Binder design review: TetR C-terminal domain-containing protein

The target is the tetracycline repressor TetR C-terminal domain-containing protein from Paenibacillus sp. XY044.

Target sequence: MIGVLRDWPIWLRAFAVSLRGELLRHPRLIPLIATRPVMNLGSLRSVEKVVAALCKAELNPLRAFHIINTVTTFVTGHTLAEAGSTPGHEDFAEELGNRLDHNEFPCISEAIRRGLGSSEDHQARFEFGLDALFAGFVKTACKYPNIV

Starting binder sequence: MKEKIRKAFELLEEILDELGDEGYDNPEIVEATDIVWSLLFDYKFDQAPKVKTEEDYEKFLKEDAE

A model of the two together, with the target as the first chain:
């Protein structure tokens, strides 16, 4: 049951990655965008198109809306947090690691040593979150195919 | 279309730079940003469902980044 009905995860994931890229191009706008309701007029037409596409993959409309909202909330929230750590503080994780008592904070110290807070970590965390979400979406959609 | 939307976002950022924190409380700036974002959302929702394979996925993101 994985074949044709599974193409929506790949394109919705592409959409999510694309949205993050656009937000990061315009960091001054992220606070305005991240708090906007999905239900704005133009967004309603767009959401209807996506919900209809998901319904063709046998998802009920409420579940489709749950998926879309979860994805967009994750993207905007992640990107808001990612962008908020940037200006003038590029070395924050390194500076914290240098000042932290490693005996008192061994787990945080190790996370920093492994790259916590780097730009590579921001990317890895985004991909990890998307993978977890889409694994959950696929599992849930297969588990409750005809439930509202 | 994508390039024009990105240019509109750049102009909105320039306006926010001139207004400072006051711009984030300006309802016309908030509405204009929301409208332009809705246009981008529509554009991407029209394009993304064309992605069917891993090859489509990589091509889509490469072109999107351009």
């Amino acid at each position: 049951m994985i074949g044709v009905l599974r193409d929506w995860p790949i394109w919705l994931r592409a959409f999510a990655v694309s949205l993050r890229g656009e937000l990061l191009r315009h960091p001054r706008l992220i606070p305005l965008i991240a708090t906007r309701p999905v239900m704005n007029l133009g967004s309603l037409r767009s959401v209807e198109k996506v919900v209809a596409a998901l319904c063709k993959a046998e998802l009920n409309p409420l579940r489709a809306f749950h998926i879309i909202n979860t994805v967009t909330t994750f993207v905007t929230g992640h990107t808001l947090a990612e962008a908020g750590s940037t200006p003038g503080h590029e070395d924050f994780a390194e500076e914290l690691g240098n000042r932290l008592d490693h005996n008192e904070f061994p787990c945080i110290s190790e996370a920093i040593r492994r790259g916590l807070g780097s730009s590579e970590d921001h990317q890895a965390r985004f991909e990890f979150g998307l993978d977890a979400l889409f694994a959950g979406f696929v599992k849930t959609a297969c588990k409750y195919p005809n439930i509202v | 279309m994508k390039e024009k939307i990105r240019k509109a976002f750049e102009l909105l950022e320039e306006i926010l730079d001139e207004l400072g924190d006051e711009g984030y409380d300006n309802p016309e700036i908030v509405e204009a940003t929301d409208i332009v974002w809705s246009l981008l959302f529509d554009y991407k929702f029209d394009q993304a469902p064309k992605v069917k394979t891993e090859e489509d996925y990589e091509k889509f993101l490469k072109e999107d980044a351009e």

All structures and binding effects described here come from computation, and none has been measured.

1. Variant D34S is predicted to be affinity-enhancing relative to the starting design. In the binder's helix 3, D34 forms a salt bridge with target R36, whereas serine hydrogen-bonds to target N40. Binder V30 now packs against target R36, and binder F41 reaches target V50. The smaller side chain may let the helix settle in a way that outweighs the lost charge pair. This variant becomes the incumbent.

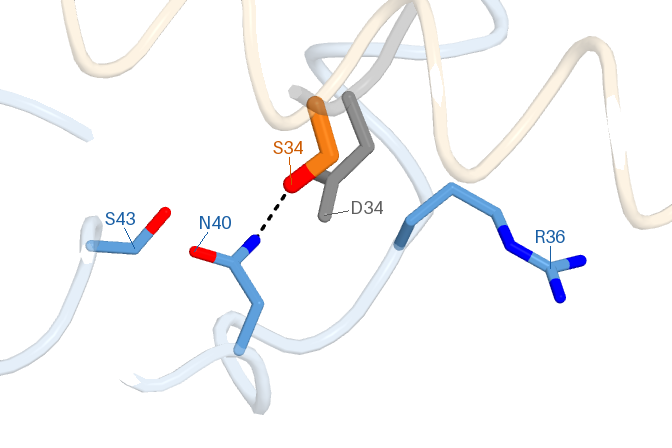
Close-up of D34S with target R36, N40 and S43, showing the old side chain in gray, the new one in orange and target residues in blue. These views use one predicted model apiece and draw its polar contacts as dashes; only those that persist from model to model count as bonds in the text.

2. Carrying D17Q/F45Q, the binder is predicted to bind less well than the incumbent. Q17, in helix 1, still touches target R28 but cannot keep the aspartate's salt bridge. In helix 3, F45 lies against target W11, F15, K49, V50 and A53, of which glutamine retains only K49 and V50. Either the lost charge or a polar group on this largely hydrophobic patch could be responsible.

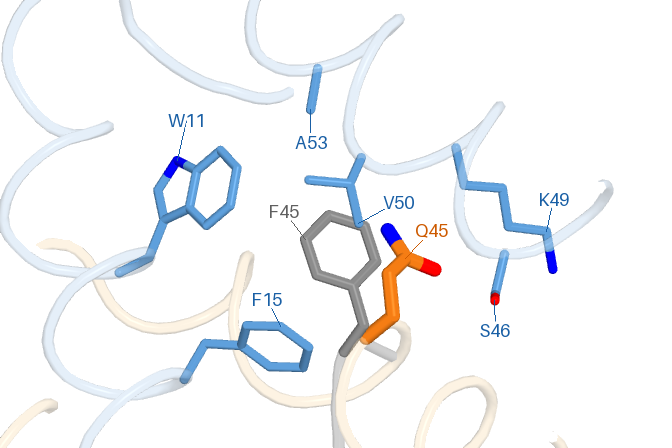
Close-up of F45Q with target W11, F15, K49, V50 and A53.

3. Against the target, the D64T form is predicted to perform far worse than the incumbent. In helix 4, threonine keeps the aspartate's hydrogen bond to target S18 and removes a negative charge near target E22. It also touches target G21 and bonds to target R25 through its backbone. These contacts look harmless and do not explain the drop.

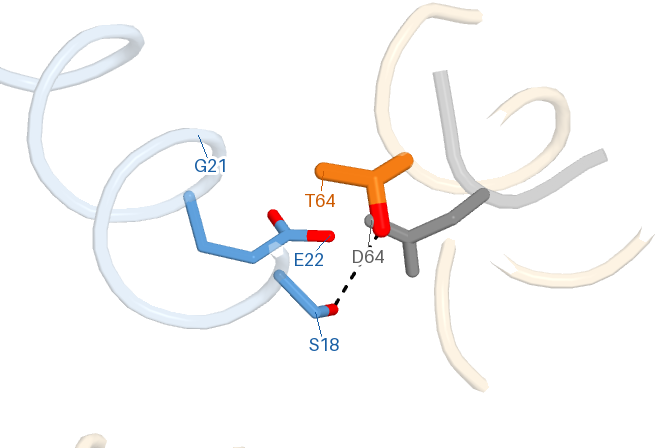
Close-up of D64T with target S18, G21 and E22.

4. The I35F/S38T variant's affinity is estimated to be close to the incumbent's. Both changes lie in helix 3. Residue 35 only grazes target N40, whether isoleucine or phenylalanine. T38 replaces the serine's packing against target S43 with a hydrogen bond and rests on target G42. The ring apparently finds little to bury, and the pair is not kept.

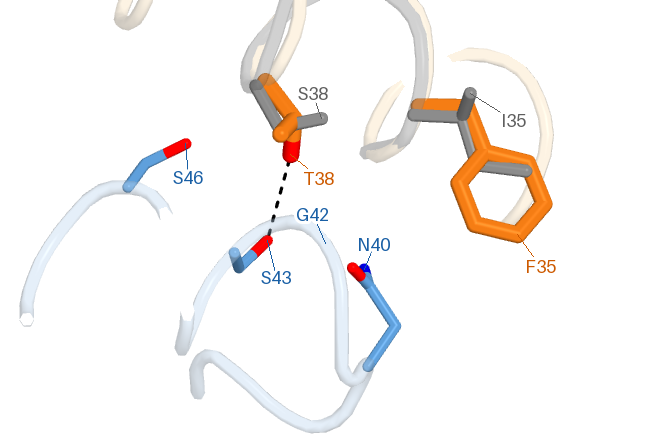
Close-up of I35F/S38T with target N40, G42, S43 and S46.

5. The prediction classes F60N as affinity-reducing. From helix 4, F60 covers target A14 and S18, which the shorter asparagine scarcely reaches. Binder Y57 also loses its packing against target R13. The small target side chains here probably leave room that a bulky binder residue is needed to fill.

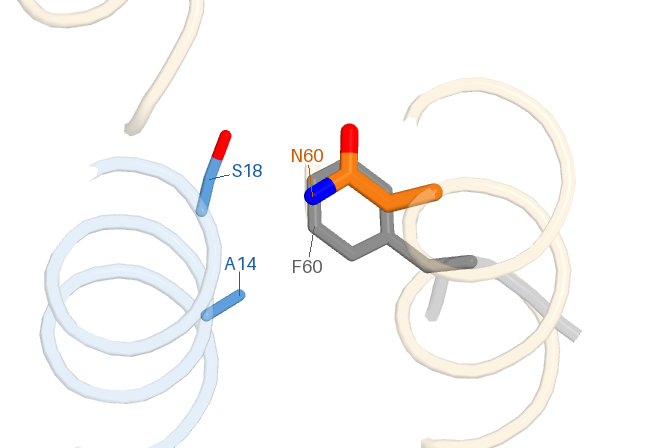
Close-up of F60N with target A14 and S18.

6. With F60Y, modelled binding is essentially unchanged. Tyrosine preserves the packing on target A14 and S18 and extends it to target F15. Taken with F60N, this suggests that the ring is the useful feature and that an added hydroxyl is tolerated. The incumbent retains F60.

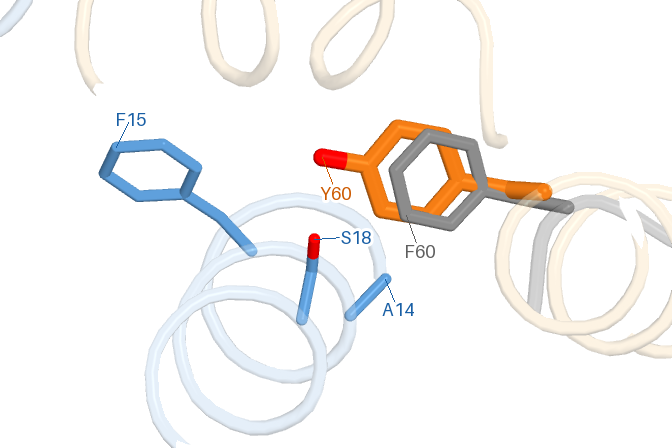
Close-up of F60Y with target A14, F15 and S18.

7. The D17E form is expected to perform on a par with the incumbent. Glutamate keeps the salt bridge from helix 1 to target R28 and adds some packing against it. The flexible arginine seems to accommodate either length of acid, and D17 stays.

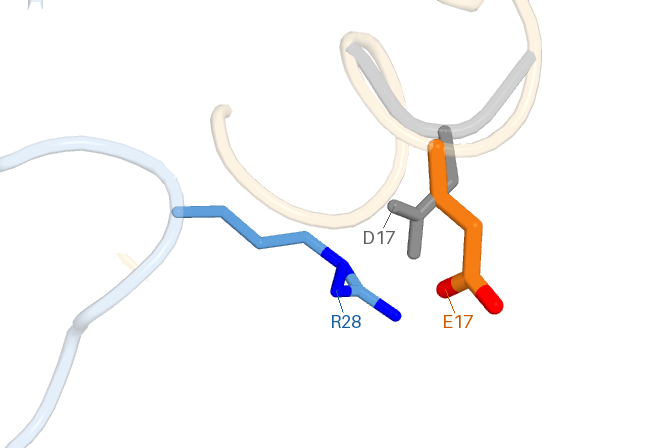
Close-up of D17E with target R28.

8. Estimated affinity for the S38N variant is about that of the incumbent. Where serine packs against target S43, asparagine makes a hydrogen bond, but binder S34 loses its bond to target N40. The two polar effects may cancel, and the incumbent stands.

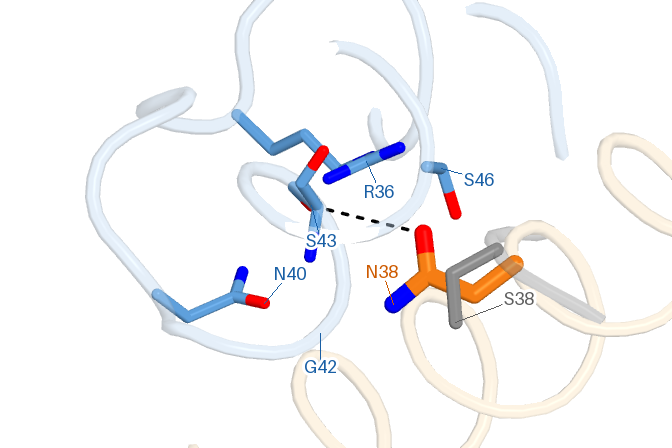
Close-up of S38N with target R36, N40, G42, S43 and S46.

9. Variant K52Y is predicted to be strongly affinity-reducing. K52, in the loop between binder helices 3 and 4, packs against target D7 and forms a salt bridge with it, which tyrosine cannot do. The variant cannot be placed reliably on the target, so its contacts are unknown. Loss of a charged anchor is a plausible but unconfirmed cause.

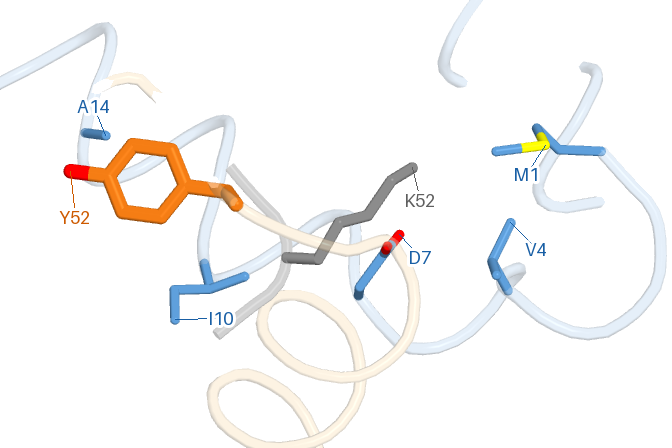
Close-up of K52Y, overlaid on the incumbent's pose, with target V4, D7 and I10.

10. Carrying F45L/T53L, the binder has weaker predicted binding than the incumbent. L45 touches target S46 and V50 but gives up the phenylalanine's contacts with target W11, F15, K49 and A53. In the binder's loop, T53 only brushes target I10, and L53 has no consistent partner. Position 45 is the likelier cause, suggesting that hydrophobicity needs a ring's reach here, although neither change is tested alone.

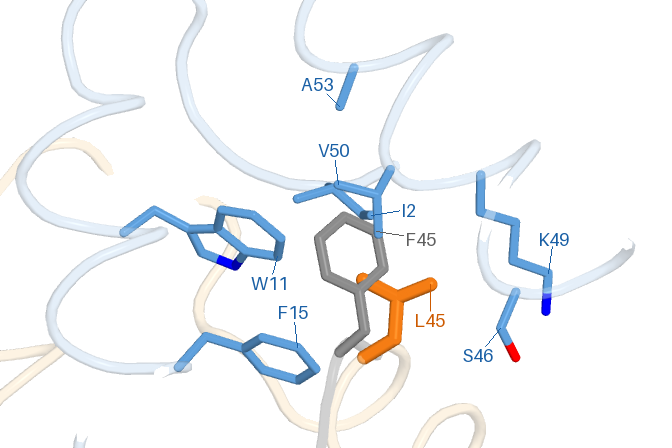
Close-up of F45L with target W11, F15, S46, K49, V50 and A53.

11. In the model, the K44F form performs worse than the incumbent. This helix 3 lysine packs along target F15 while hydrogen-bonding to target S18 and forming a salt bridge with target E22. Phenylalanine touches those residues and target L19, but makes neither polar interaction. The site appears to favor a nonpolar stem with a charged tip.

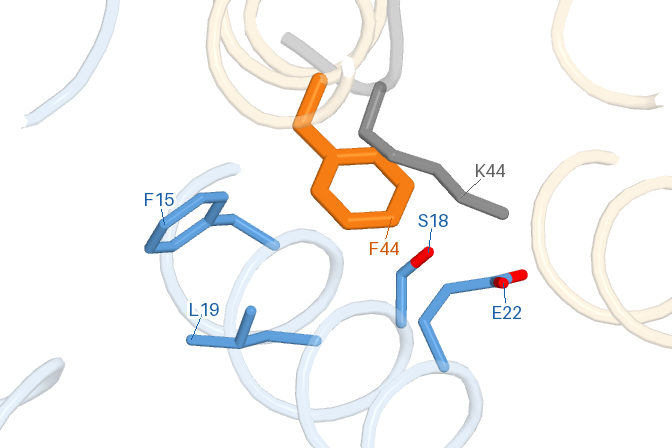
Close-up of K44F with target F15, S18, L19 and E22.

12. The R6Y variant's affinity is estimated to be lower than the incumbent's. R6, in helix 1, forms a salt bridge with target E22 and packs against target R25 despite their like charges. Tyrosine keeps that packing but offers E22 only a neutral hydrogen bond, and hydrogen bonds from binder E13, K44 and A65 disappear. The charge pair is probably worth more than relief from the repulsion.

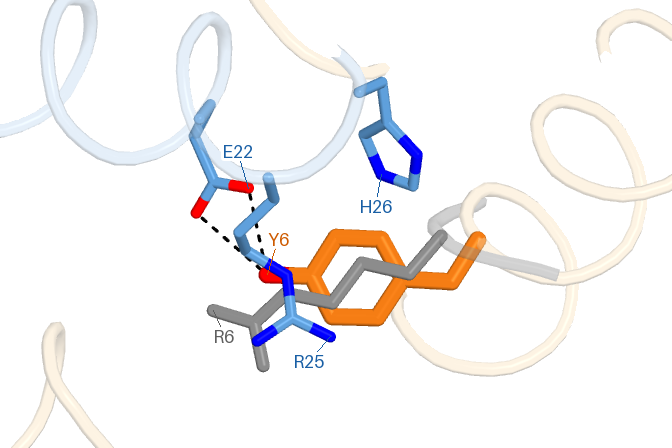
Close-up of R6Y with target E22, R25 and H26.

13. The computed classification of R6S/E13P is strongly affinity-reducing. S6 has no lasting target contact, so the arginine's salt bridge to target E22 is gone. E13 hydrogen-bonds to target H26 and the backbone of target R28, whereas proline merely rests on target L29. Proline may also distort helix 1, but the loss cannot be divided between the changes.

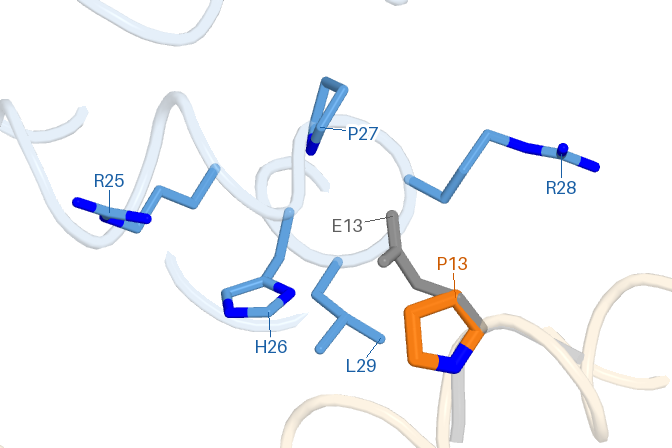
Close-up of E13P with target R25, H26, P27, R28 and L29.

14. With I35H, predicted binding stays level with the incumbent's. Histidine packs more fully against target N40 than isoleucine does, and binder S38 switches from packing to hydrogen bonding with target S43. Position 35 again looks peripheral, and the change is not kept.

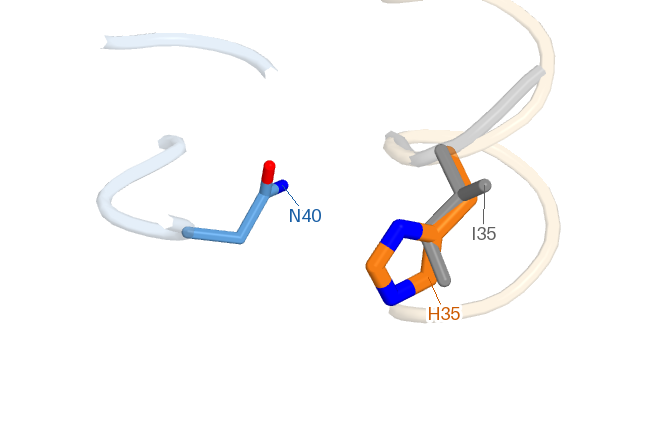
Close-up of I35H with target N40.

15. The S38N/F41W form is predicted to perform better than the incumbent. In helix 3, F41 sits among target F15, L19, S46 and V50. Tryptophan keeps these contacts, reaches target V47, I68 and T72, and hydrogen-bonds to the backbone of target S46. N38 packs against and bonds to target S43, while binder S34 trades target N40 for V38. Since S38N alone is neutral, the gain probably comes from tryptophan filling a mostly hydrophobic pocket, though the changes could cooperate. Both join D34S in the new incumbent.

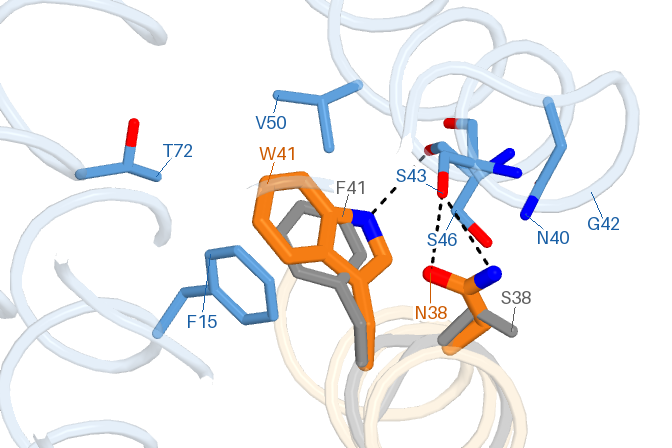
Close-up of S38N/F41W with target F15, S43, S46, V50 and T72.

16. Estimated affinity for the R6H/A65I variant falls below the incumbent's. H6 hydrogen-bonds to target E22, R25 and H26 but lacks the arginine's salt bridge, although binder K2 picks one up with target E22. Near the end of helix 4, I65 loses the alanine's backbone bond to target R25 and finds no stable replacement. The result is consistent with a preference for arginine at position 6, but either change may contribute.

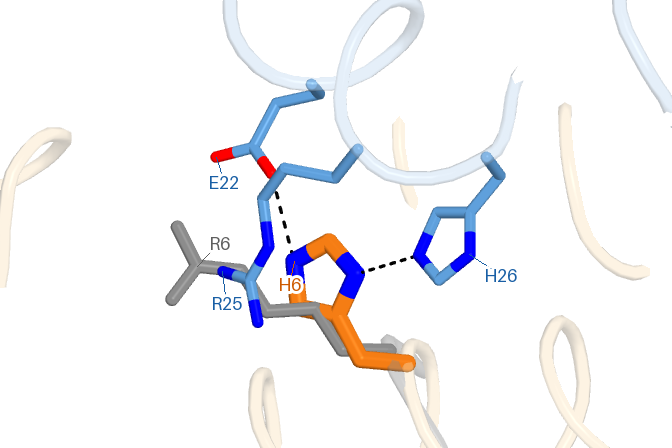
Close-up of R6H with target E22, R25 and H26.

17. Variant F9Q/D42Y is classed as strongly affinity-reducing in the prediction. In helix 1, F9 packs on target H26 and L29. Glutamine bonds to H26 but leaves L29, as does neighboring binder L12. In helix 3, Y42 bonds to target S46 through its backbone but forfeits the aspartate's salt bridge to target K49. Lost hydrophobic cover and lost charge pairing are both credible causes.

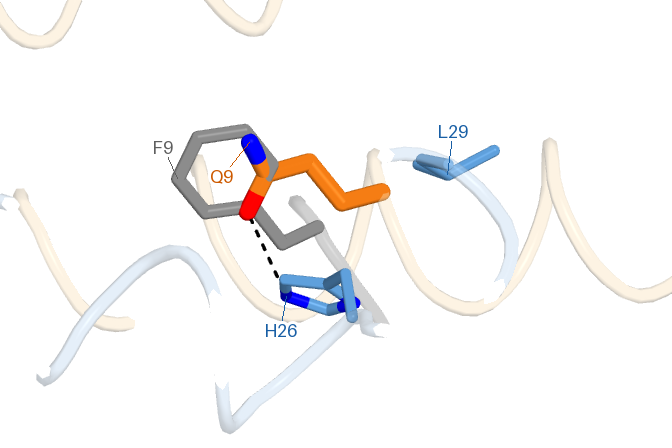
Close-up of F9Q with target H26 and L29.

18. Carrying Y24F/K44H, the binder is greatly impaired in modelled binding. In helix 2, F24 still packs on target P31 and L32 but loses the tyrosine's hydrogen bonds to the target's R28 backbone and R36. Binder D25 also loses its salt bridge to target R36. H44 hydrogen-bonds to target S18 and E22 without the lysine's salt bridge. Packing at both positions survives, which points to the polar losses without singling out either change.

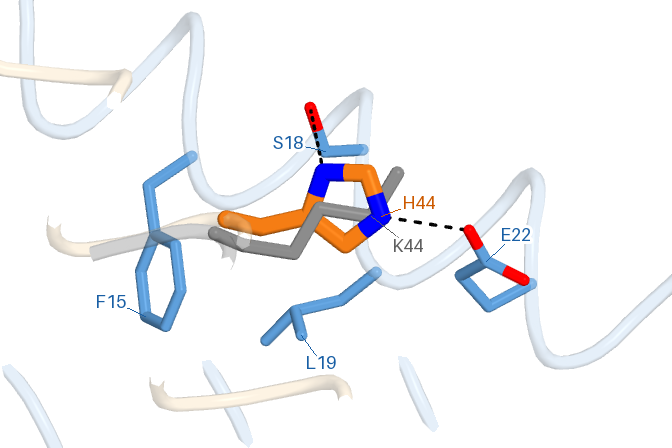
Close-up of K44H with target F15, S18, L19 and E22.

19. The D64L form is expected to perform far worse than the incumbent. Leucine packs on target A14, F15 and S18, and a backbone bond to S18 replaces the aspartate's hydrogen bond. The binder shifts on the target, and binder Y24 and D25 lose their links to target R36. Threonine also fares badly while keeping a bond to S18, so aspartate's charge or shape may matter in a way the contacts do not reveal.

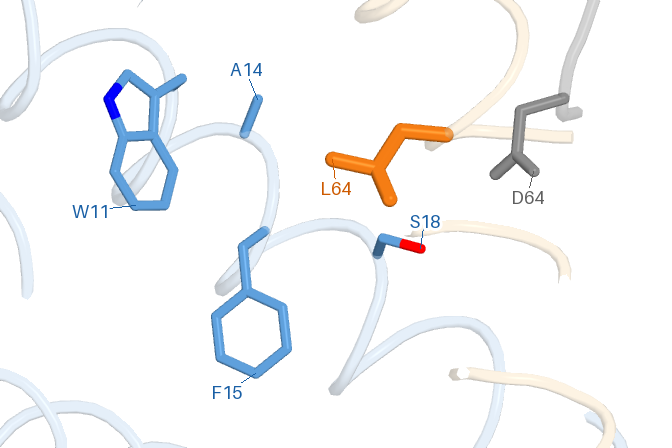
Close-up of D64L, with the incumbent overlaid on the new pose, showing target W11, A14, F15 and S18.

The best design overall is the D34S/S38N/F41W variant, which has a confidently modelled interface and is predicted to bind better than the starting design.

Final binder sequence: MKEKIRKAFELLEEILDELGDEGYDNPEIVEATSIVWNLLWDYKFDQAPKVKTEEDYEKFLKEDAE

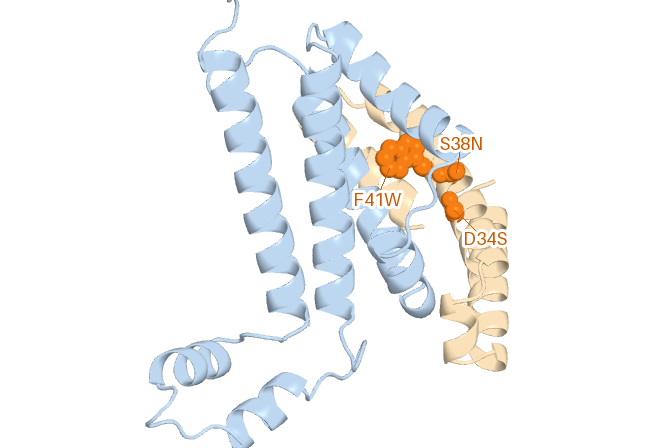
The whole final complex, with the target in pale blue, the binder in pale orange and the side chains that differ from the start as orange spheres.

The predictions favor an aromatic center on the binder. Tryptophan at 41 fills the pocket lined by target F15, L19, V47, V50 and I68, and phenylalanine or tyrosine at 60 covers target A14 and S18. Binder F45, against target W11 and F15, and binder F9, against target L29, also look worth keeping, though they are changed only in pairs.

Around that center, the predictions favor complementary charges: binder R6 and K44 for target E22, and binder K52 for target D7. Either acid serves at binder position 17, opposite target R28. Paired changes give less direct support for binder E13, Y24 and D42. Serine is preferred to aspartate at binder position 34, while 35 tolerates varied side chains and 38 accepts small polar ones.

The changes the predictions disfavor are shrinking the aromatic residues, swapping the basic residues for uncharged rings, and replacing binder D64 with threonine or leucine, despite its proximity to the like-charged target E22.